Side-chain edits in a minibinder against PTS sorbitol transporter subunit IIA

A tyrosine on a loop is the lone aromatic residue in this site on PTS sorbitol transporter subunit IIA from Lachnospiraceae. It shares the surface with leucines, acidic side chains and a stretch of helix, and the binder that faces it is a helical miniprotein of 91 residues. All structures described here are computed, and the effects on binding are estimates that no experiment has tested.

Target sequence: MKWNAVITETGSEVMGLLRASNQVDFRPNDRPTDLADYSVSYEGRPSEDLKKGDRIEIGSSSFRIVGLGANVNEKLQTRGTCTMNFSEKHTPATPDSIMLSGIGYPETCIKNGAKISVK

Starting binder sequence: SKRNLSGAEIERLAEEHAERFRTMIPERLFNLVQKALPYVIEYLQQGGTDEEELKEVLRAVARQAPGVSRENIELVVSMLINIYRGVRSEM

The starting binder meets the target mainly through its first and fourth helices. On the first, R20 forms a salt bridge with target D34, F21 rests against target L35 and Y38, and T23 and M24 make backbone hydrogen bonds with target Q23 and S21. On the fourth, E71 pairs with target R19, L75 lies against target E13 and L17, and S78, M79 and N82 gather around target Y38. Each mutant is made from the working design, the best sequence up to that point, and is compared with it. Edits always refer to binder positions.

The mutant L75->I is predicted to bind far worse than the starting design. Leucine at this fourth-helix position fits against E13 and L17 on the target helix, whereas with isoleucine the binder cannot be placed reliably. The two side chains have the same size and similar hydrophobicity, so shape is the likely cause: isoleucine branches next to the backbone, which shifts its bulk and suits a helix less well. L75 stays.

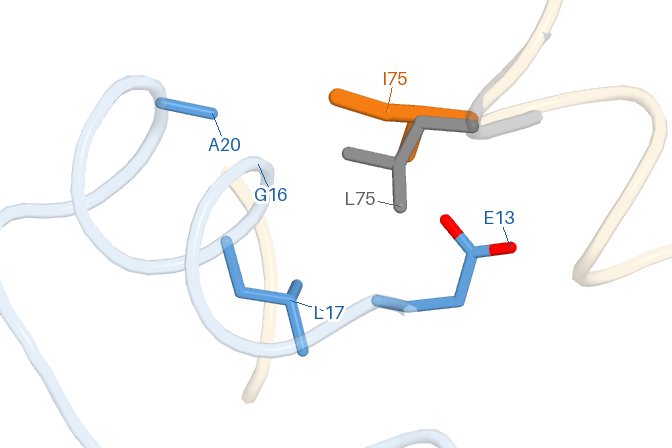
L75->I is overlaid on the earlier pose, with the old side chain in gray, the new one in orange and target E13, G16, L17 and A20 in blue. In every panel, a dashed line is a polar contact in that particular model; a bond that most other predictions lack is treated as absent in the text.

With M79->W, the design comes out far behind in the prediction. M79, a turn further along the same helix, lies against target Y38 and makes a backbone hydrogen bond with it. The tryptophan mutant has no dependable binding mode, possibly because a broad, rigid ring cannot occupy the space that flexible methionine fills. The edit is dropped.

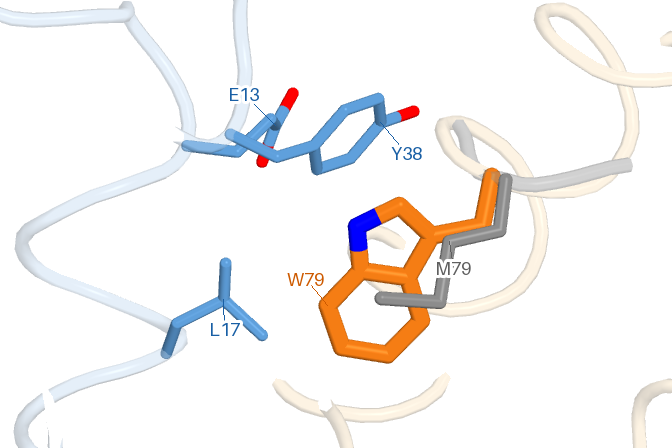
M79->W is superposed on the earlier pose beside target E13, L17 and Y38.

T23->H is predicted to strengthen binding. Threonine at this first-helix position makes only a backbone hydrogen bond with target Q23. Histidine keeps that bond and adds a hydrogen bond to target D25, while the neighboring binder residue M24 gains contact with target Y38. The imidazole ring reaches further than the threonine hydroxyl and can donate a hydrogen bond to a carboxylate, which plausibly accounts for the gain. This mutant becomes the working design.

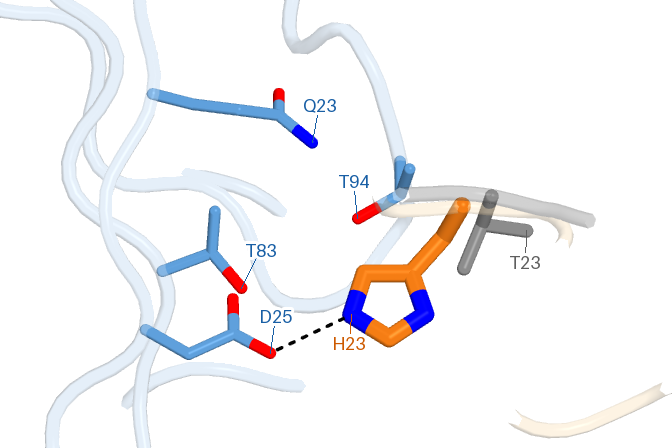
T23->H is shown with target Q23, D25, T83 and T94.

The mutant combining M24->Y, E71->L and S78->I ranks far worse. In the working design, M24 touches target L17 and Y38 and has a backbone hydrogen bond with target S21, E71 forms a salt bridge with target R19, and S78 hydrogen-bonds to target E13 and Y38. After the edits, the position of the binder is uncertain. Added bulk at 24, the missing charge at 71 and the missing hydroxyl at 78 could each contribute, but their effects cannot be separated. None is kept.

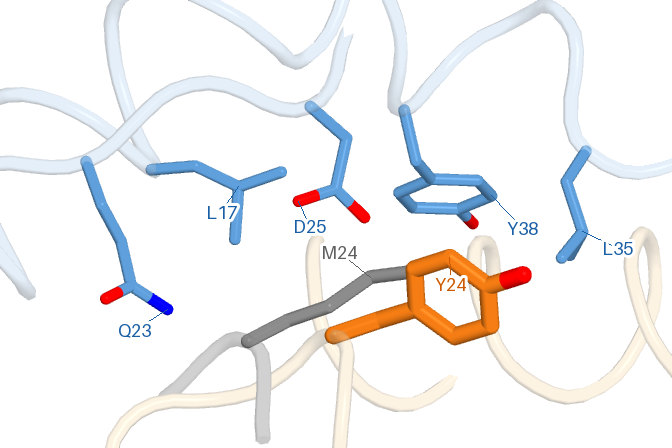
M24->Y is laid onto the earlier pose among target L17, Q23, D25, L35 and Y38.

R20->G underperforms in silico. Arginine reaches from the first helix to pair with target D34 and lean on target L35. Glycine makes no lasting contact, and binder L75 also loses its contact with target E13. Loss of the side chain is a reasonable explanation, and glycine may loosen the helix as well. The working design retains R20.

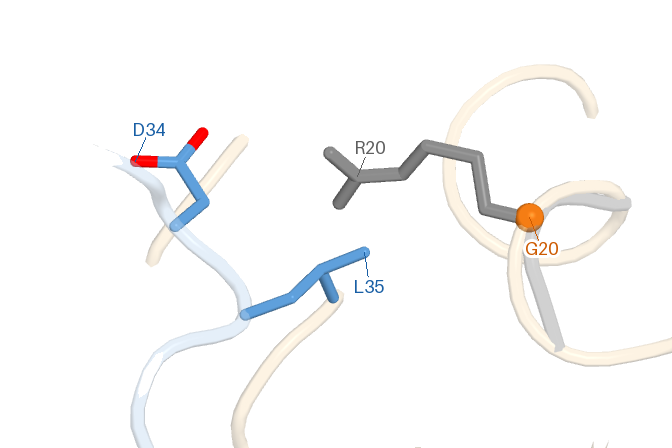
R20->G is shown opposite target D34 and L35.

R20->K is predicted to weaken binding greatly. Lysine preserves both the salt bridge with target D34 and the contact with target L35, yet the setback is larger than with glycine. The contacts do not explain this result, and a positive charge alone appears insufficient to replace arginine. The edit is set aside.

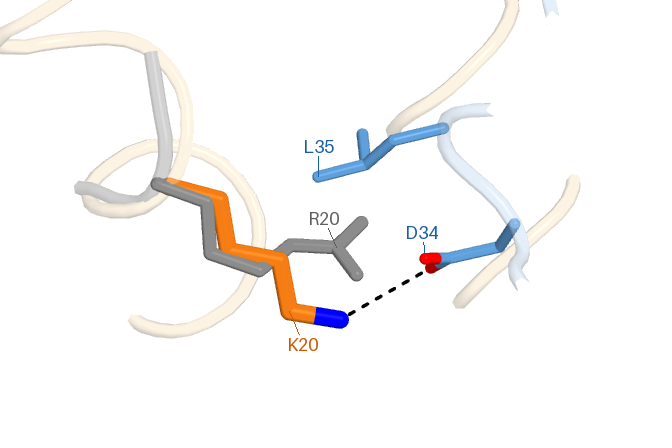
R20->K appears next to target D34 and L35.

The F21->Q mutant ranks far below the working design. The phenylalanine ring projects from the first helix onto target L35 and Y38, and with glutamine no trustworthy arrangement of the complex emerges. A polar amide is probably a poor partner for the nonpolar surface of a leucine and a tyrosine ring. F21 remains.

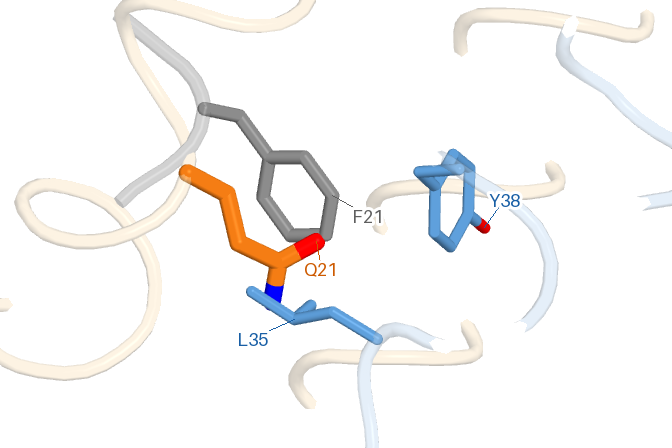
F21->Q is overlaid on the earlier pose near target L35 and Y38.

Together, R20->F, H23->T and V33->L are predicted to make the design bind far worse. The first edit removes the charge that pairs with target D34, and the second removes the ring that hydrogen-bonds to target D25. V33, in the second helix, has no stable target contact to begin with. The mutant cannot be docked with confidence, and no single edit can be blamed. The working design is unchanged.

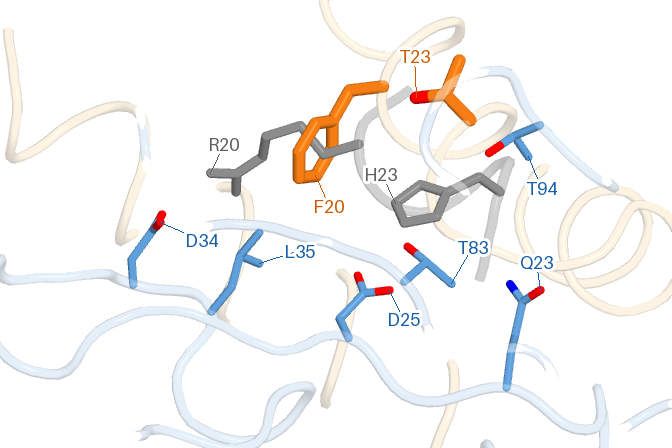
H23->T and R20->F are superposed on the earlier pose with target Q23, D25, D34, L35, T83 and T94.

F21->I falls far behind in the prediction. Where phenylalanine covers target L35 and Y38, isoleucine leaves the binding mode unresolved. Since both a polar and an aliphatic replacement fare badly, hydrophobicity alone seems not to be enough, and the reach or flat face of the aromatic ring probably matters. Phenylalanine is again retained.

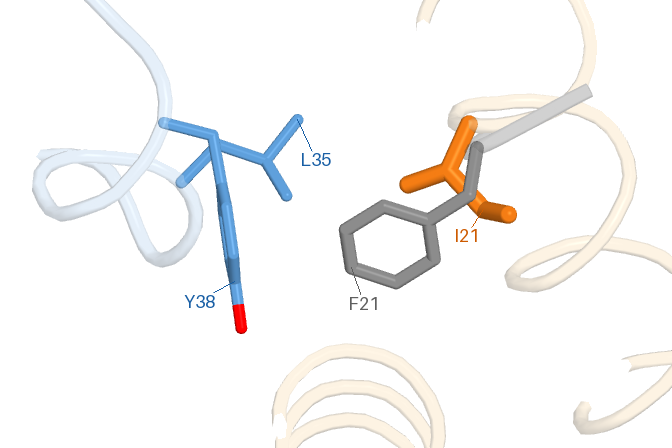
F21->I is shown against target L35 and Y38.

Q64->E comes out ahead in the prediction. The position lies in the third helix, and neither glutamine nor glutamate makes a persistent contact with the target, so the interface contacts offer no explanation. The new negative charge might act on the binder's own stability or on longer-range electrostatics, but this is conjecture. E64 joins H23 in the working design.

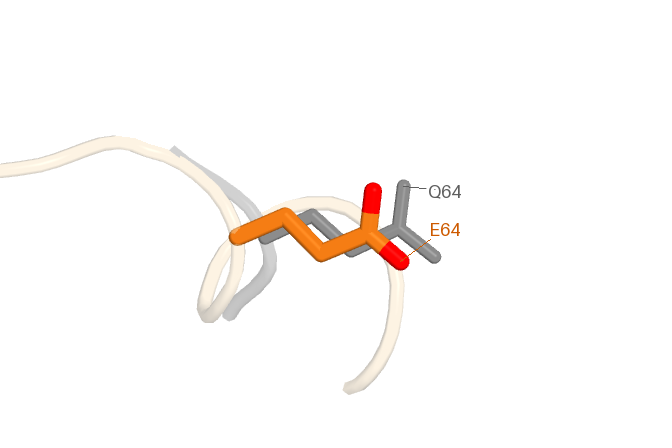
Q64->E is shown with no target residue near enough to be drawn.

The mutant carrying H17->R, P26->N and R28->Q outperforms the working design in silico. H17, in the first helix, only grazes target D34, whereas the longer, positively charged arginine forms a salt bridge with it, alongside that of binder R20. In the loop after this helix, P26 rests on target A20 and S21, and asparagine gives up those contacts. Position 28, in the second helix, has no regular target contact before or after. The new salt bridge is an attractive explanation, but R17 is not tested alone, so the gain belongs to the set. All three edits are carried forward.

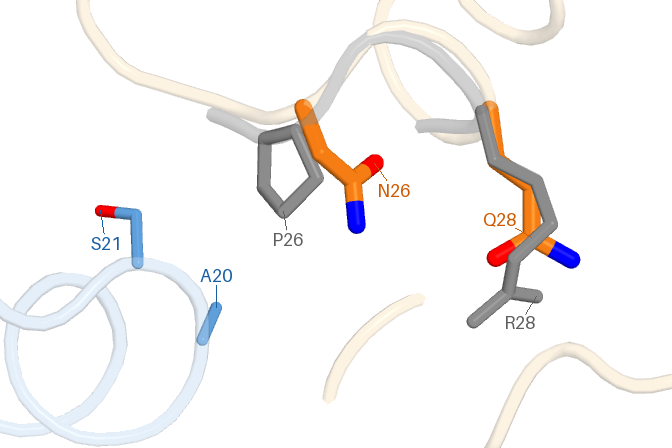
P26->N and R28->Q are shown with target A20 and S21.

H23->T is predicted to weaken binding. In the current working design, histidine both hydrogen-bonds to target D25 and lies against it. Threonine keeps the backbone hydrogen bond with target Q23 and touches target T94, but no longer engages D25. This reversal agrees with the earlier gain from histidine and supports the inference that the D25 contact is useful. H23 is kept.

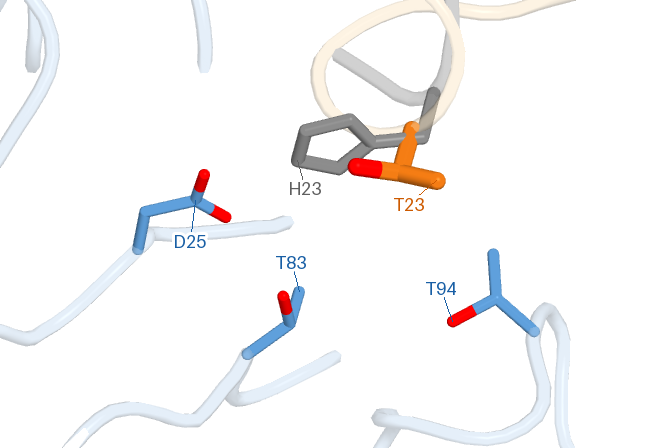
H23->T appears with target D25, T83 and T94.

The combination of L75->Y, S78->Y and M79->A ranks far worse. The binder adopts a different pose: position 75 moves from target E13 and L17 to target D25, L35 and Y38, and position 78 exchanges its hydrogen bonding with target Y38 for contact with target T94, P95 and D96. A79 loses the hold that methionine has on Y38. The large rings and the shortened side chain probably reshape the face of the fourth helix too much for the original fit, although the share of each edit is unknown. The mutant is discarded.

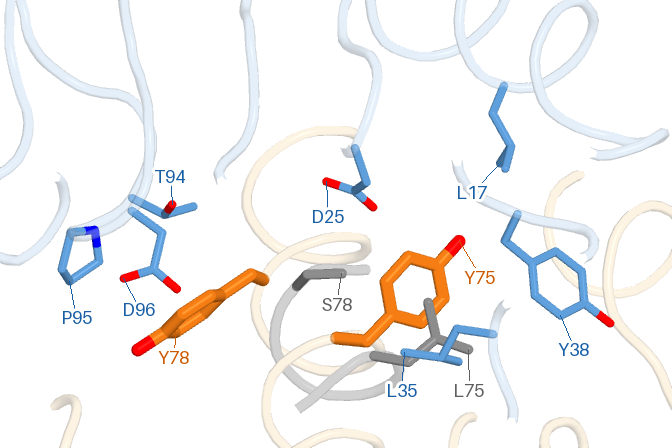
L75->Y and S78->Y are shown with the old binder laid onto the new pose, among target L17, D25, L35, Y38, T94, P95 and D96.

N72->Q underperforms by a wide margin in silico. Asparagine at this fourth-helix position scarcely reaches target A20, while glutamine, one methylene longer, presses against it and hydrogen-bonds to its backbone. Elsewhere, binder H23 loses its backbone hydrogen bond with target Q23 and its packing against target D25, and the backbone hydrogen bond of binder M24 switches from target S21 to Q23. The local gain thus seems to come at the cost of displacing the first helix. N72 stays in place.

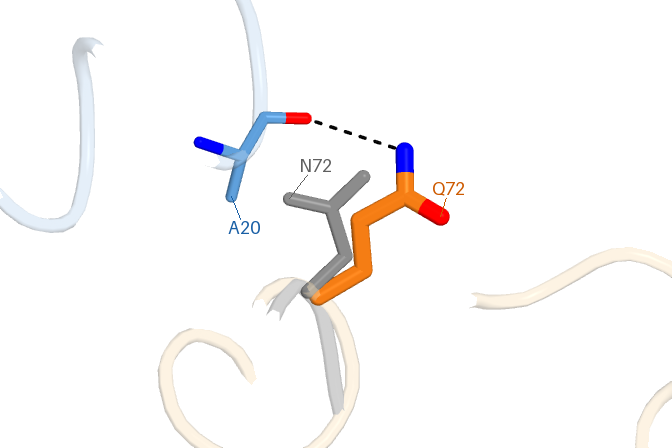
N72->Q is shown beside target A20, with the old binder superposed on the new pose.

With H23->Q, the design is predicted to bind worse. The binder's new glutamine maintains the backbone hydrogen bond with target Q23 and touches target T94, but the hydrogen bond and packing with target D25 disappear. Threonine gives the same pattern, which suggests that the shape of the histidine ring matters beyond its ability to donate a hydrogen bond. The edit is not adopted.

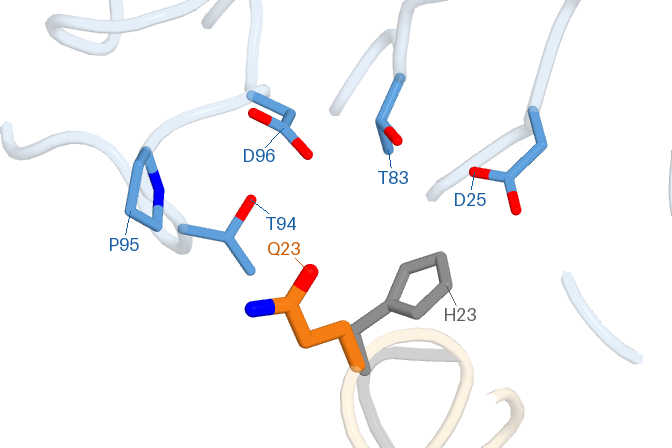
H23->Q is shown among target D25, T83, T94, P95 and D96.

R20->Y puts the design far behind in the prediction. Tyrosine still contacts target L35 but cannot form the salt bridge with target D34, and binder H23 loses its hydrogen bond and packing with target D25. The ring may disturb the seating of the first helix. Loss of charge cannot be the whole account of this position, since lysine keeps the salt bridge and also ranks far worse. Arginine is retained.

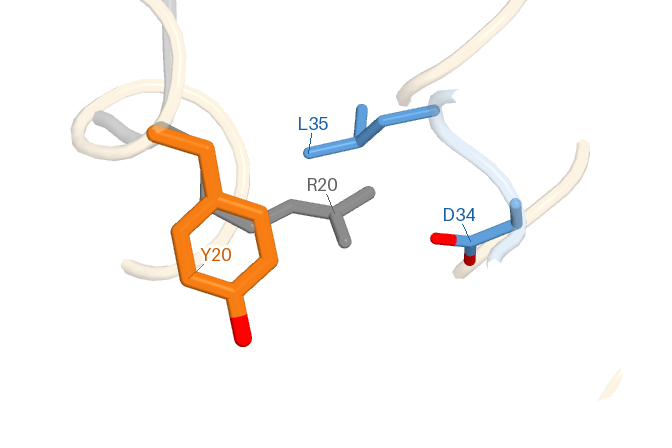
R20->Y is shown facing target D34 and L35.

The best design overall carries H17->R, T23->H, P26->N, R28->Q and Q64->E. It ranks far better than the starting binder, and its interface is predicted with confidence.

Final binder sequence: SKRNLSGAEIERLAEERAERFRHMINEQLFNLVQKALPYVIEYLQQGGTDEEELKEVLRAVAREAPGVSRENIELVVSMLINIYRGVRSEM

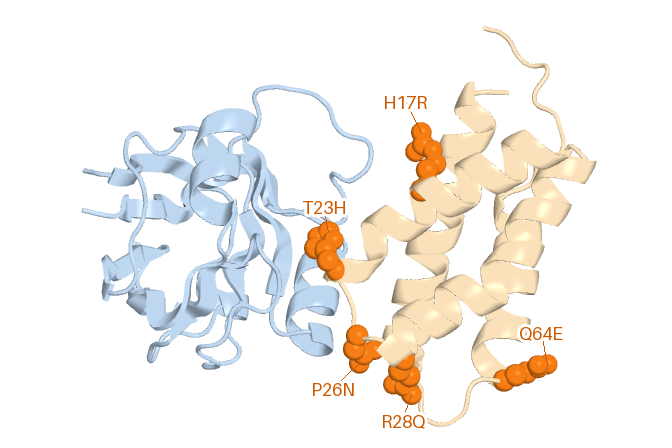
The whole final complex is shown with the target in pale blue, the binder in pale orange and the side chains that differ from the start as orange spheres.

The predictions favor a binder that surrounds target Y38 with closely fitting side chains and supplies partners for the nearby acidic residues. On the first helix, this means phenylalanine at 21 against target L35 and Y38, arginine at 20 for target D34 and L35, and histidine at 23 for target D25, with the backbone hydrogen bonds of H23 and M24 to target Q23 and S21 intact. Arginine at 17 also pairs with target D34, although its support comes only from a combined mutant, and glutamate at 64 is favored without any evident contact.

On the fourth helix, the predictions favor leucine at 75 against target E13 and L17, flexible methionine at 79 against target Y38, and the short asparagine at 72. The best design also keeps E71 for target R19, S78 for target Y38, and N82 for Y38 and the backbone of target D34, none of them tested singly. The changes to avoid are isoleucine at 21 or 75, a polar amide at 21, bulky rings at 20 or 79, and edits that draw H23 away from target D25. Even conservative exchanges, such as lysine for R20 or glutamine for N72, are predicted to weaken binding sharply at this site.